The target is the SSB domain of the single-stranded DNA-binding protein from Mesorhizobium japonicum. The site spans a face of its beta sheet, a neighbouring helix and nearby loops.

Target sequence: VNKVILVGNLGADPEIRRLNSGEPVVNIRIATSESWRDKNSGERKEKTEWHNVVIFNEGIAKVAEQYLKKGMKVYVEGQLQTRKWQDQTGADKYTTEVVLQRFRGEL

Starting minibinder, 69 residues: SREERAIERRARRIGRIAERIAEREGDEEGLEFLVASLLLFIAANPEYERIAKRIALRVLDEFIRARRQ

A model of the two together, with the target as the first chain:
């Protein structure tokens, strides 16, 4: 099973682009935070993780454009995908993204 | 069907999360999360749009009624 659920805040307004085919692609970044109490110091600690989310759906693209703004908290459900690319030095780089497609069934 | 039951389970999960947000951060924050997430939920289910809308409206109504008390 390849399923990811994220509940977190948008780090910026959604970025909407179009492919050569005319199909929209929406990119959003979601921040998730976890906090706990450090047993040694008694201090409250916090860790934030950033997630790249890619949306290949015209309906979702319209919702994102009209209603989503930086800072809003959302629920998204998608799949992990890792793509390979090369940086300007020619080195291989890997980026893991959460991809939103049509509904995929139950948990 | 299995798909319809899965759609309802996802919407109810969104509703439960919205309730927890409202408890911790306030009713307005919970409602904003719920509306945004339900809109995305409907858009994600184009093959079941009528059912998704009906379920989404029910979840929203339950949230509002619970917060009025």
């Amino acid at each position: 099973v390849n399923k990811v659920i994220l509940v977190g805040n948008l780090g910026a307004d959604p970025e909407i682009r179009r492919l050569n085919s005319g199909e929209p692609v929406v990119n959003i970044r979601i921040a998730t935070s976890e906090s706990w109490r450090d047993k040694n110091s008694g201090e409250r600690k916090e860790k934030t993780e950033w997630h790249n989310v890619v949306i290949f759906n015209e309906g979702i693209a319209k919702v994102a454009e009209q209603y989503l703004k930086k800072g809003m908290k959302v629920y998204v459900e998608g799949q992990l995908q890792t793509r390979k690319w090369q940086d300007q030095t020619g080195a291989d780089k890997y980026t893991t993204e959460v991809v939103l497609q049509r509904f995929r069934g139950e948990l | 069907s299995r798909e319809e039951r899965a759609i309802e389970r996802r919407a109810r999960r969104i509703g439960r999360i919205a309730e927890r947000i409202a408890e911790r951060e306030g009713d307005e924050e919970g409602l904003e999360f719920l509306v945004a997430s339900l809109l995305l939920f409907i858009a994600a289910n184009p093959e079941y749009e009528r059912i998704a809308k009906r379920i989404a409206l029910r979840v929203l109504d339950e949230f509002i009624r619970a917060r009025r008390q």

At the start, binder helix 1 lies across target Tyr75, with Arg10 and Arg13 forming salt bridges to target Glu77. Helix 2 runs from the sheet to the target's helix. All structures and outcomes here are computed predictions, so experiments might show something different. Each candidate is built on the best design so far, called the template.

## Candidate 1

Glutamate 32 goes to proline, serine 37 to asparagine, asparagine 45 to tyrosine and glutamate 47 to aspartate. Predicted binding is essentially unchanged.

Binder Asn37 hydrogen-bonds to the target backbone at both Lys73 and Tyr75, where serine reaches only Tyr75, and Tyr45 rests against target Phe103 and Leu107. However, position 32 leaves target Met72, and position 47 loses its salt bridge to target Arg102. Gains and losses may cancel, and the template stays.

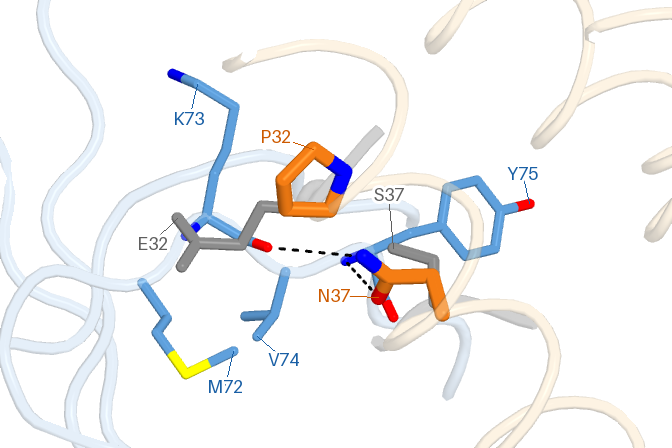
Serine 37 to asparagine and glutamate 32 to proline, with old side chains gray, new ones orange, and target Met72 through Tyr75 blue. Dashes in these pictures mark polar contacts in a single prediction; only those that persist from model to model count as bonds in the text.

## Candidate 2

Serine 37 to tryptophan, alone, gives higher predicted affinity than the template and is kept.

Position 37 gives up its hydrogen bond to the target backbone but still touches target Tyr75. Binder Arg13 also loses its hydrogen bond to that tyrosine. The large indole may bury more surface, though the contacts alone don't explain the gain.

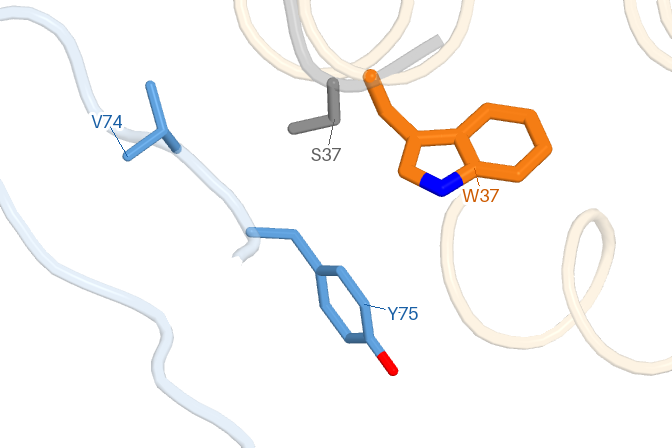
Serine 37 to tryptophan beside target Val74 and Tyr75.

## Candidate 3

With tryptophan 37 to asparagine, asparagine 45 to phenylalanine and arginine 50 to glutamate, the binder is predicted to grip the target better. All three enter the template.

Binder Asn37 bonds to the backbone of target Lys73 and Tyr75; an amide can both donate and accept hydrogen bonds, which suits an exposed strand. Position 45 trades a hydrogen bond to the backbone of target Phe103 for aromatic contact with that residue. Position 50 has no lasting contact either way. The first two substitutions are plausible contributors, but neither is isolated here.

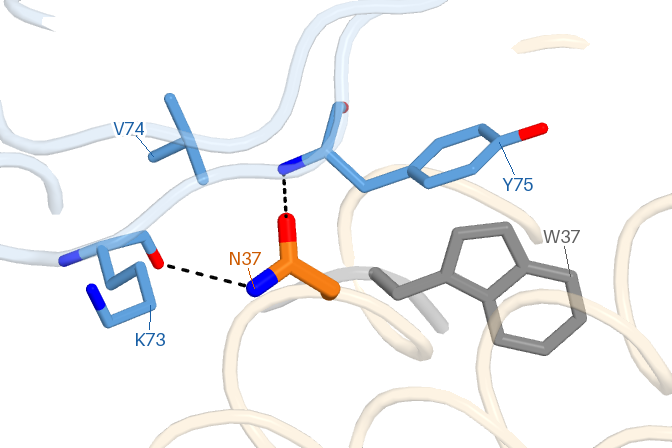
Tryptophan 37 to asparagine along target Lys73, Val74 and Tyr75.

## Candidate 4

This one combines alanine 44 to glycine, phenylalanine 45 to asparagine, glutamate 47 to aspartate and glutamate 49 to proline. Modelled binding is severely impaired, and the set is dropped.

Binder Ala44 sits against target Ile60 and bonds through its backbone to target Asn57, whereas glycine only grazes them. Asn45 scarcely reaches target Phe103. Glycine in helix 2 and proline in helix 3 might also disturb the local fold, so the blame could be shared.

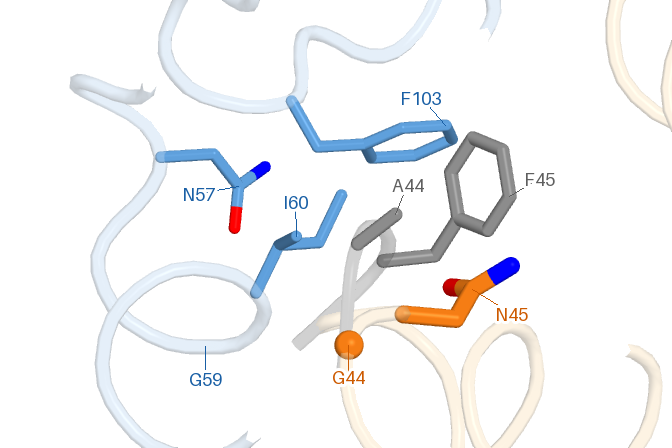
Alanine 44 to glycine and phenylalanine 45 to asparagine near target Asn57, Gly59, Ile60 and Phe103.

## Candidate 5

Leucine 31 goes to glutamate, valine 35 to alanine, alanine 36 to leucine and glutamate 47 to aspartate. Computed affinity is slightly higher than the template's, and all four carry forward.

Of these positions, only 36 engages the target. Alanine there just brushes target Met72, while leucine extends from helix 2 to both Leu68 and Met72. Covering that hydrophobic patch may help, as may a restored salt bridge between binder Glu25 and target Lys73.

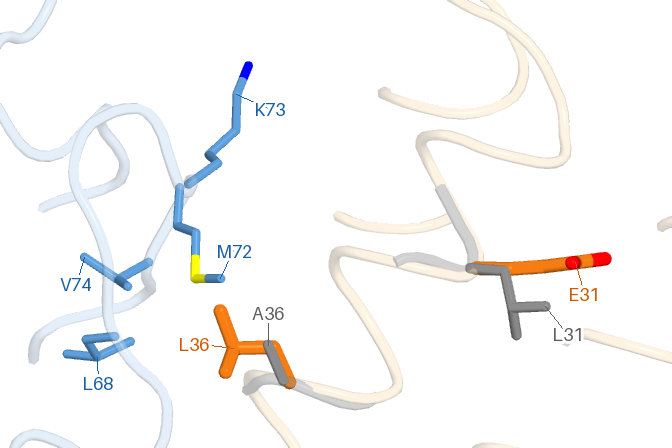
Alanine 36 to leucine and leucine 31 to glutamate, with target Leu68, Met72, Lys73 and Val74.

## Candidate 6

With isoleucine 17 to valine, leucine 36 to alanine, and alanines 43 and 44 to glycine, the expected grip is about the same. The template stays.

Every side chain shrinks, loosening contact with target Tyr75, Leu68, Met72, Gly59 and Ile60, although binder Gly44 keeps the backbone bond to target Asn57. New contacts elsewhere, including a salt bridge from binder Arg10 to target Glu106, may compensate.

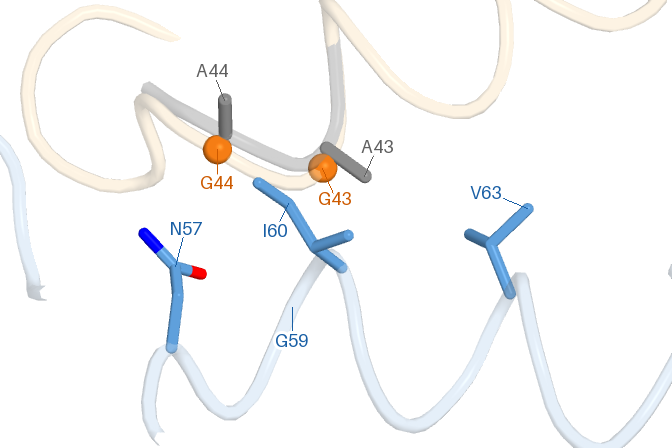
Alanines 43 and 44 to glycine opposite target Asn57, Gly59, Ile60 and Val63.

## Candidate 7

Phenylalanine 33 to tyrosine leaves predicted binding about unchanged and is not adopted.

This helix 2 ring stays against target Lys73 while exchanging target Val7 for Tyr75. The sheet seems to accommodate either aromatic, and the added hydroxyl brings no evident benefit.

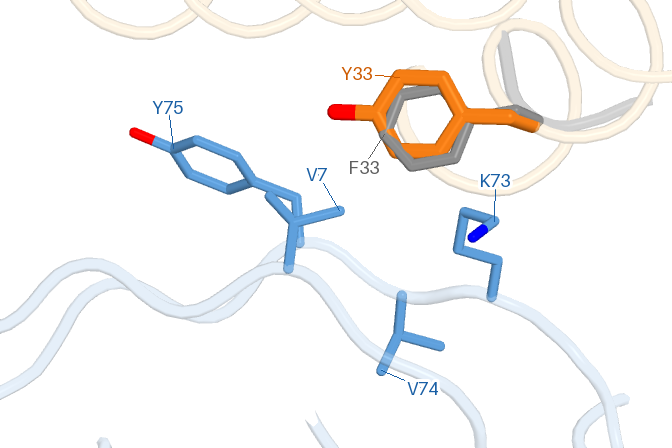
Phenylalanine 33 to tyrosine over target Val7, Lys73, Val74 and Tyr75.

## Candidate 8

Leucine 36 to alanine, now alone, gives lower predicted affinity than the template, so leucine stays.

The methyl group cannot reach target Leu68 and hardly meets Met72, and binder Glu25 loses its salt bridge to target Lys73. This supports a role for Leu36 in candidate 5, and suggests that the other substitutions in candidate 6 mask its loss.

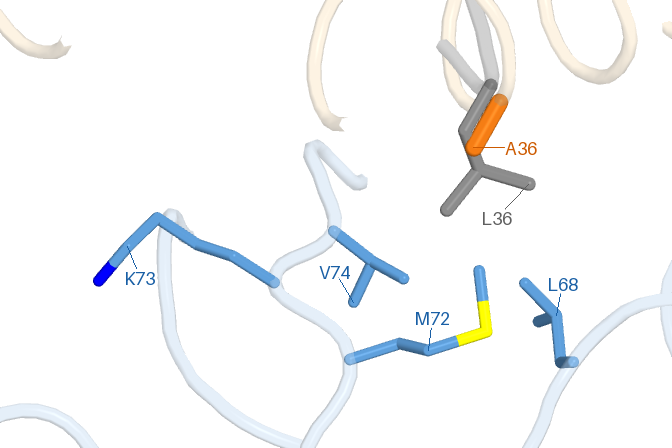
Leucine 36 to alanine beside target Leu68 and Met72.

## Candidate 9

With isoleucine 17 to valine by itself, the modelled grip is about the same, and the template keeps isoleucine.

One carbon shorter, this helix 1 residue still meets target Val7 but no longer Tyr75. That contact appears dispensable, perhaps because several other binder residues already surround the tyrosine.

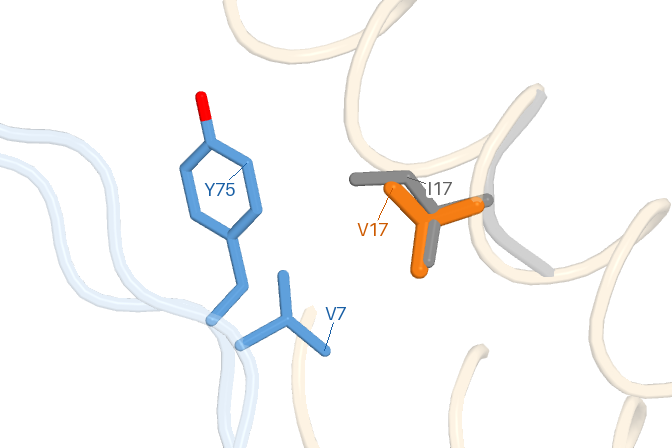
Isoleucine 17 to valine near target Val7 and Tyr75.

## Candidate 10

Isoleucine 14 goes to tyrosine, leucine 39 to phenylalanine and phenylalanine 45 to glutamine. Binding-wise, the candidate is predicted to be greatly impaired, and it is discarded.

In the template, Ile14 touches target Tyr75, Leu39 lies against target Val63 and Tyr67, and Phe45 meets target Phe103. The candidate cannot be placed reliably on the target, so its contacts are unknown. Crowding by the new rings, or loss of the loop's aromatic, can only be guessed at.

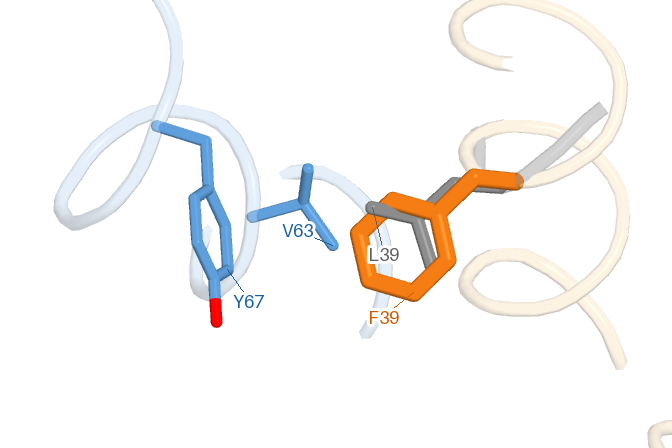
Leucine 39 to phenylalanine with target Val63 and Tyr67.

## Candidate 11

Arginine 13 to tyrosine gives a computed affinity similar to the template's and is not carried forward.

On helix 1, tyrosine preserves the packing against target Ile5 and Tyr75, but loses arginine's hydrogen bond to Tyr75 and salt bridge to Glu77. Covering the sheet may therefore matter more here than charge.

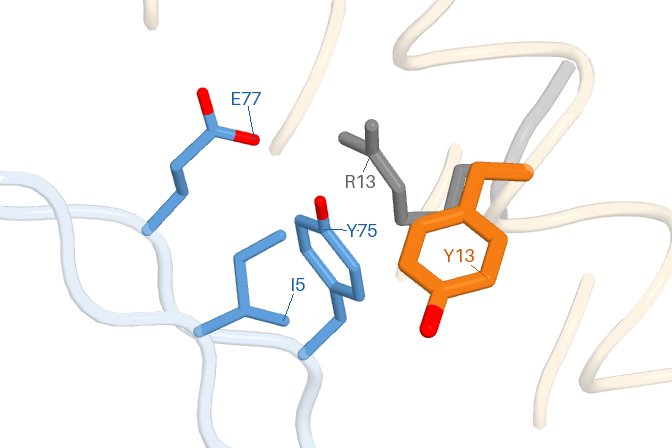
Arginine 13 to tyrosine facing target Ile5, Tyr75 and Glu77.

## Candidate 12

With arginine 10 to lysine, the binder is expected to hold the target about as well. Arginine stays.

Lysine still lies along target Tyr75 and Glu77, but without the salt bridge. Its long aliphatic stem may be enough, particularly with binder Arg13 available one turn along the helix to pair with the glutamate.

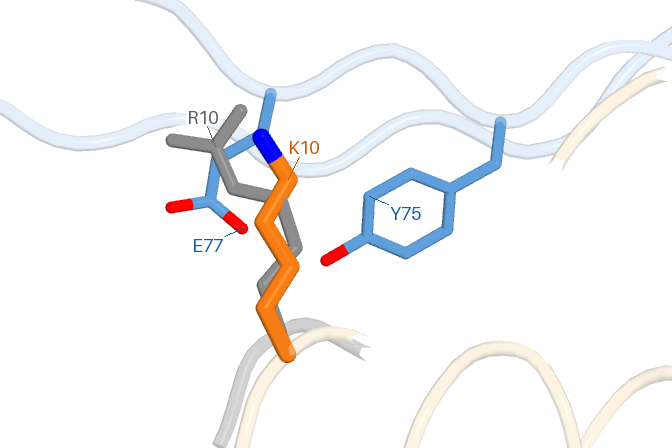
Arginine 10 to lysine next to target Tyr75 and Glu77.

## Candidate 13

Phenylalanine 45 to asparagine, alone, impairs predicted binding and is rejected.

The loop residue loses its packing against target Phe103 and only skims Leu107. A small polar amide is probably a poor replacement for a ring on this hydrophobic surface. That supports a contribution from position 45 to both the gain in candidate 3 and the loss in candidate 4.

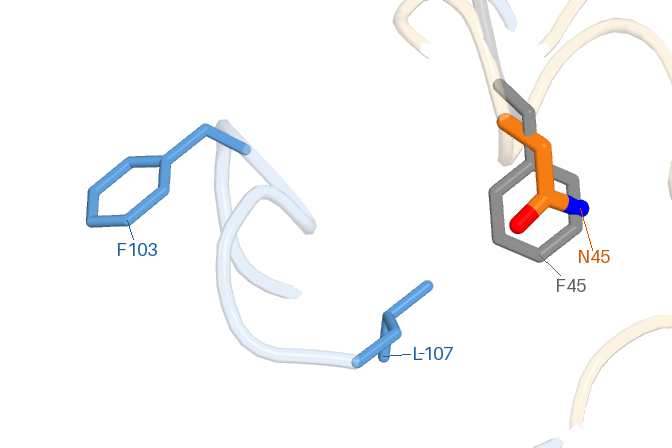
Phenylalanine 45 to asparagine near target Phe103 and Leu107.

## Candidate 14

Arginines 10 and 13 go to asparagine, and isoleucine 14 to phenylalanine. Predicted affinity is lower than that of the template, which is retained.

Binder Asn10 makes no lasting contact and Asn13 only brushes target Tyr75, so both salt bridges to target Glu77 vanish along with much of the packing. Binder Phe14 still meets the tyrosine. Shortening both arginines is a likely cause, though the new ring's effect cannot be separated.

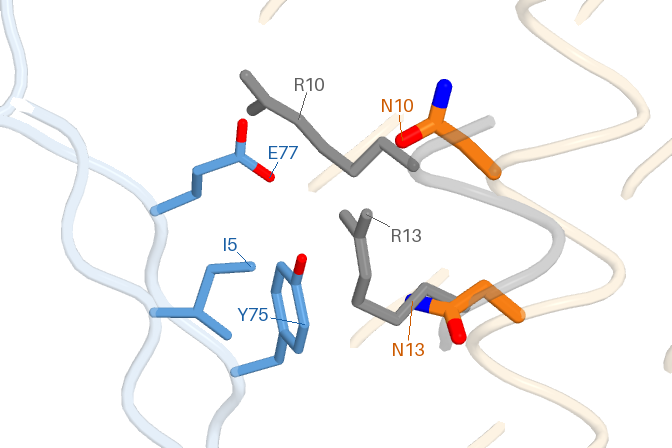
Arginines 10 and 13 to asparagine opposite target Ile5, Tyr75 and Glu77.

## The resulting design

The best design is candidate 5, predicted to bind far better than the start: SREERAIERRARRIGRIAERIAEREGDEEGEEFLALNLLLFIAAFPDYEEIAKRIALRVLDEFIRARRQ

It carries Glu31, Ala35, Leu36, Asn37, Phe45, Asp47 and Glu50 in place of the original residues, and its modelled interface is confident.

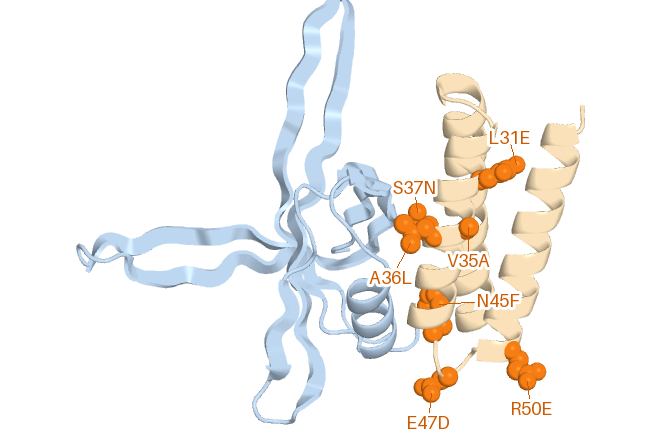
The final complex, with the target pale blue, the binder pale orange and side chains that differ from the start as orange spheres.

The predictions favor a sizeable hydrophobic side chain at binder position 36, against target Leu68 and Met72, and an aromatic at 45, against target Phe103. At 37, asparagine pairs with the target's strand backbone, although only tryptophan shows a gain in isolation. Binder Leu39, Leu40, Ala43 and Ala44 cover the target's helix.

Around target Tyr75, the predictions favor long side chains at binder positions 10 and 13, with either salt bridge individually dispensable. Position 17 accepts isoleucine or valine, and 33 phenylalanine or tyrosine. They argue against trimming 36 alone or putting a small polar residue at 45. Shortening both arginines, adding rings at 14 and 39, and placing glycine and proline around the loop after helix 2 also look risky, though that evidence comes only from combined substitutions.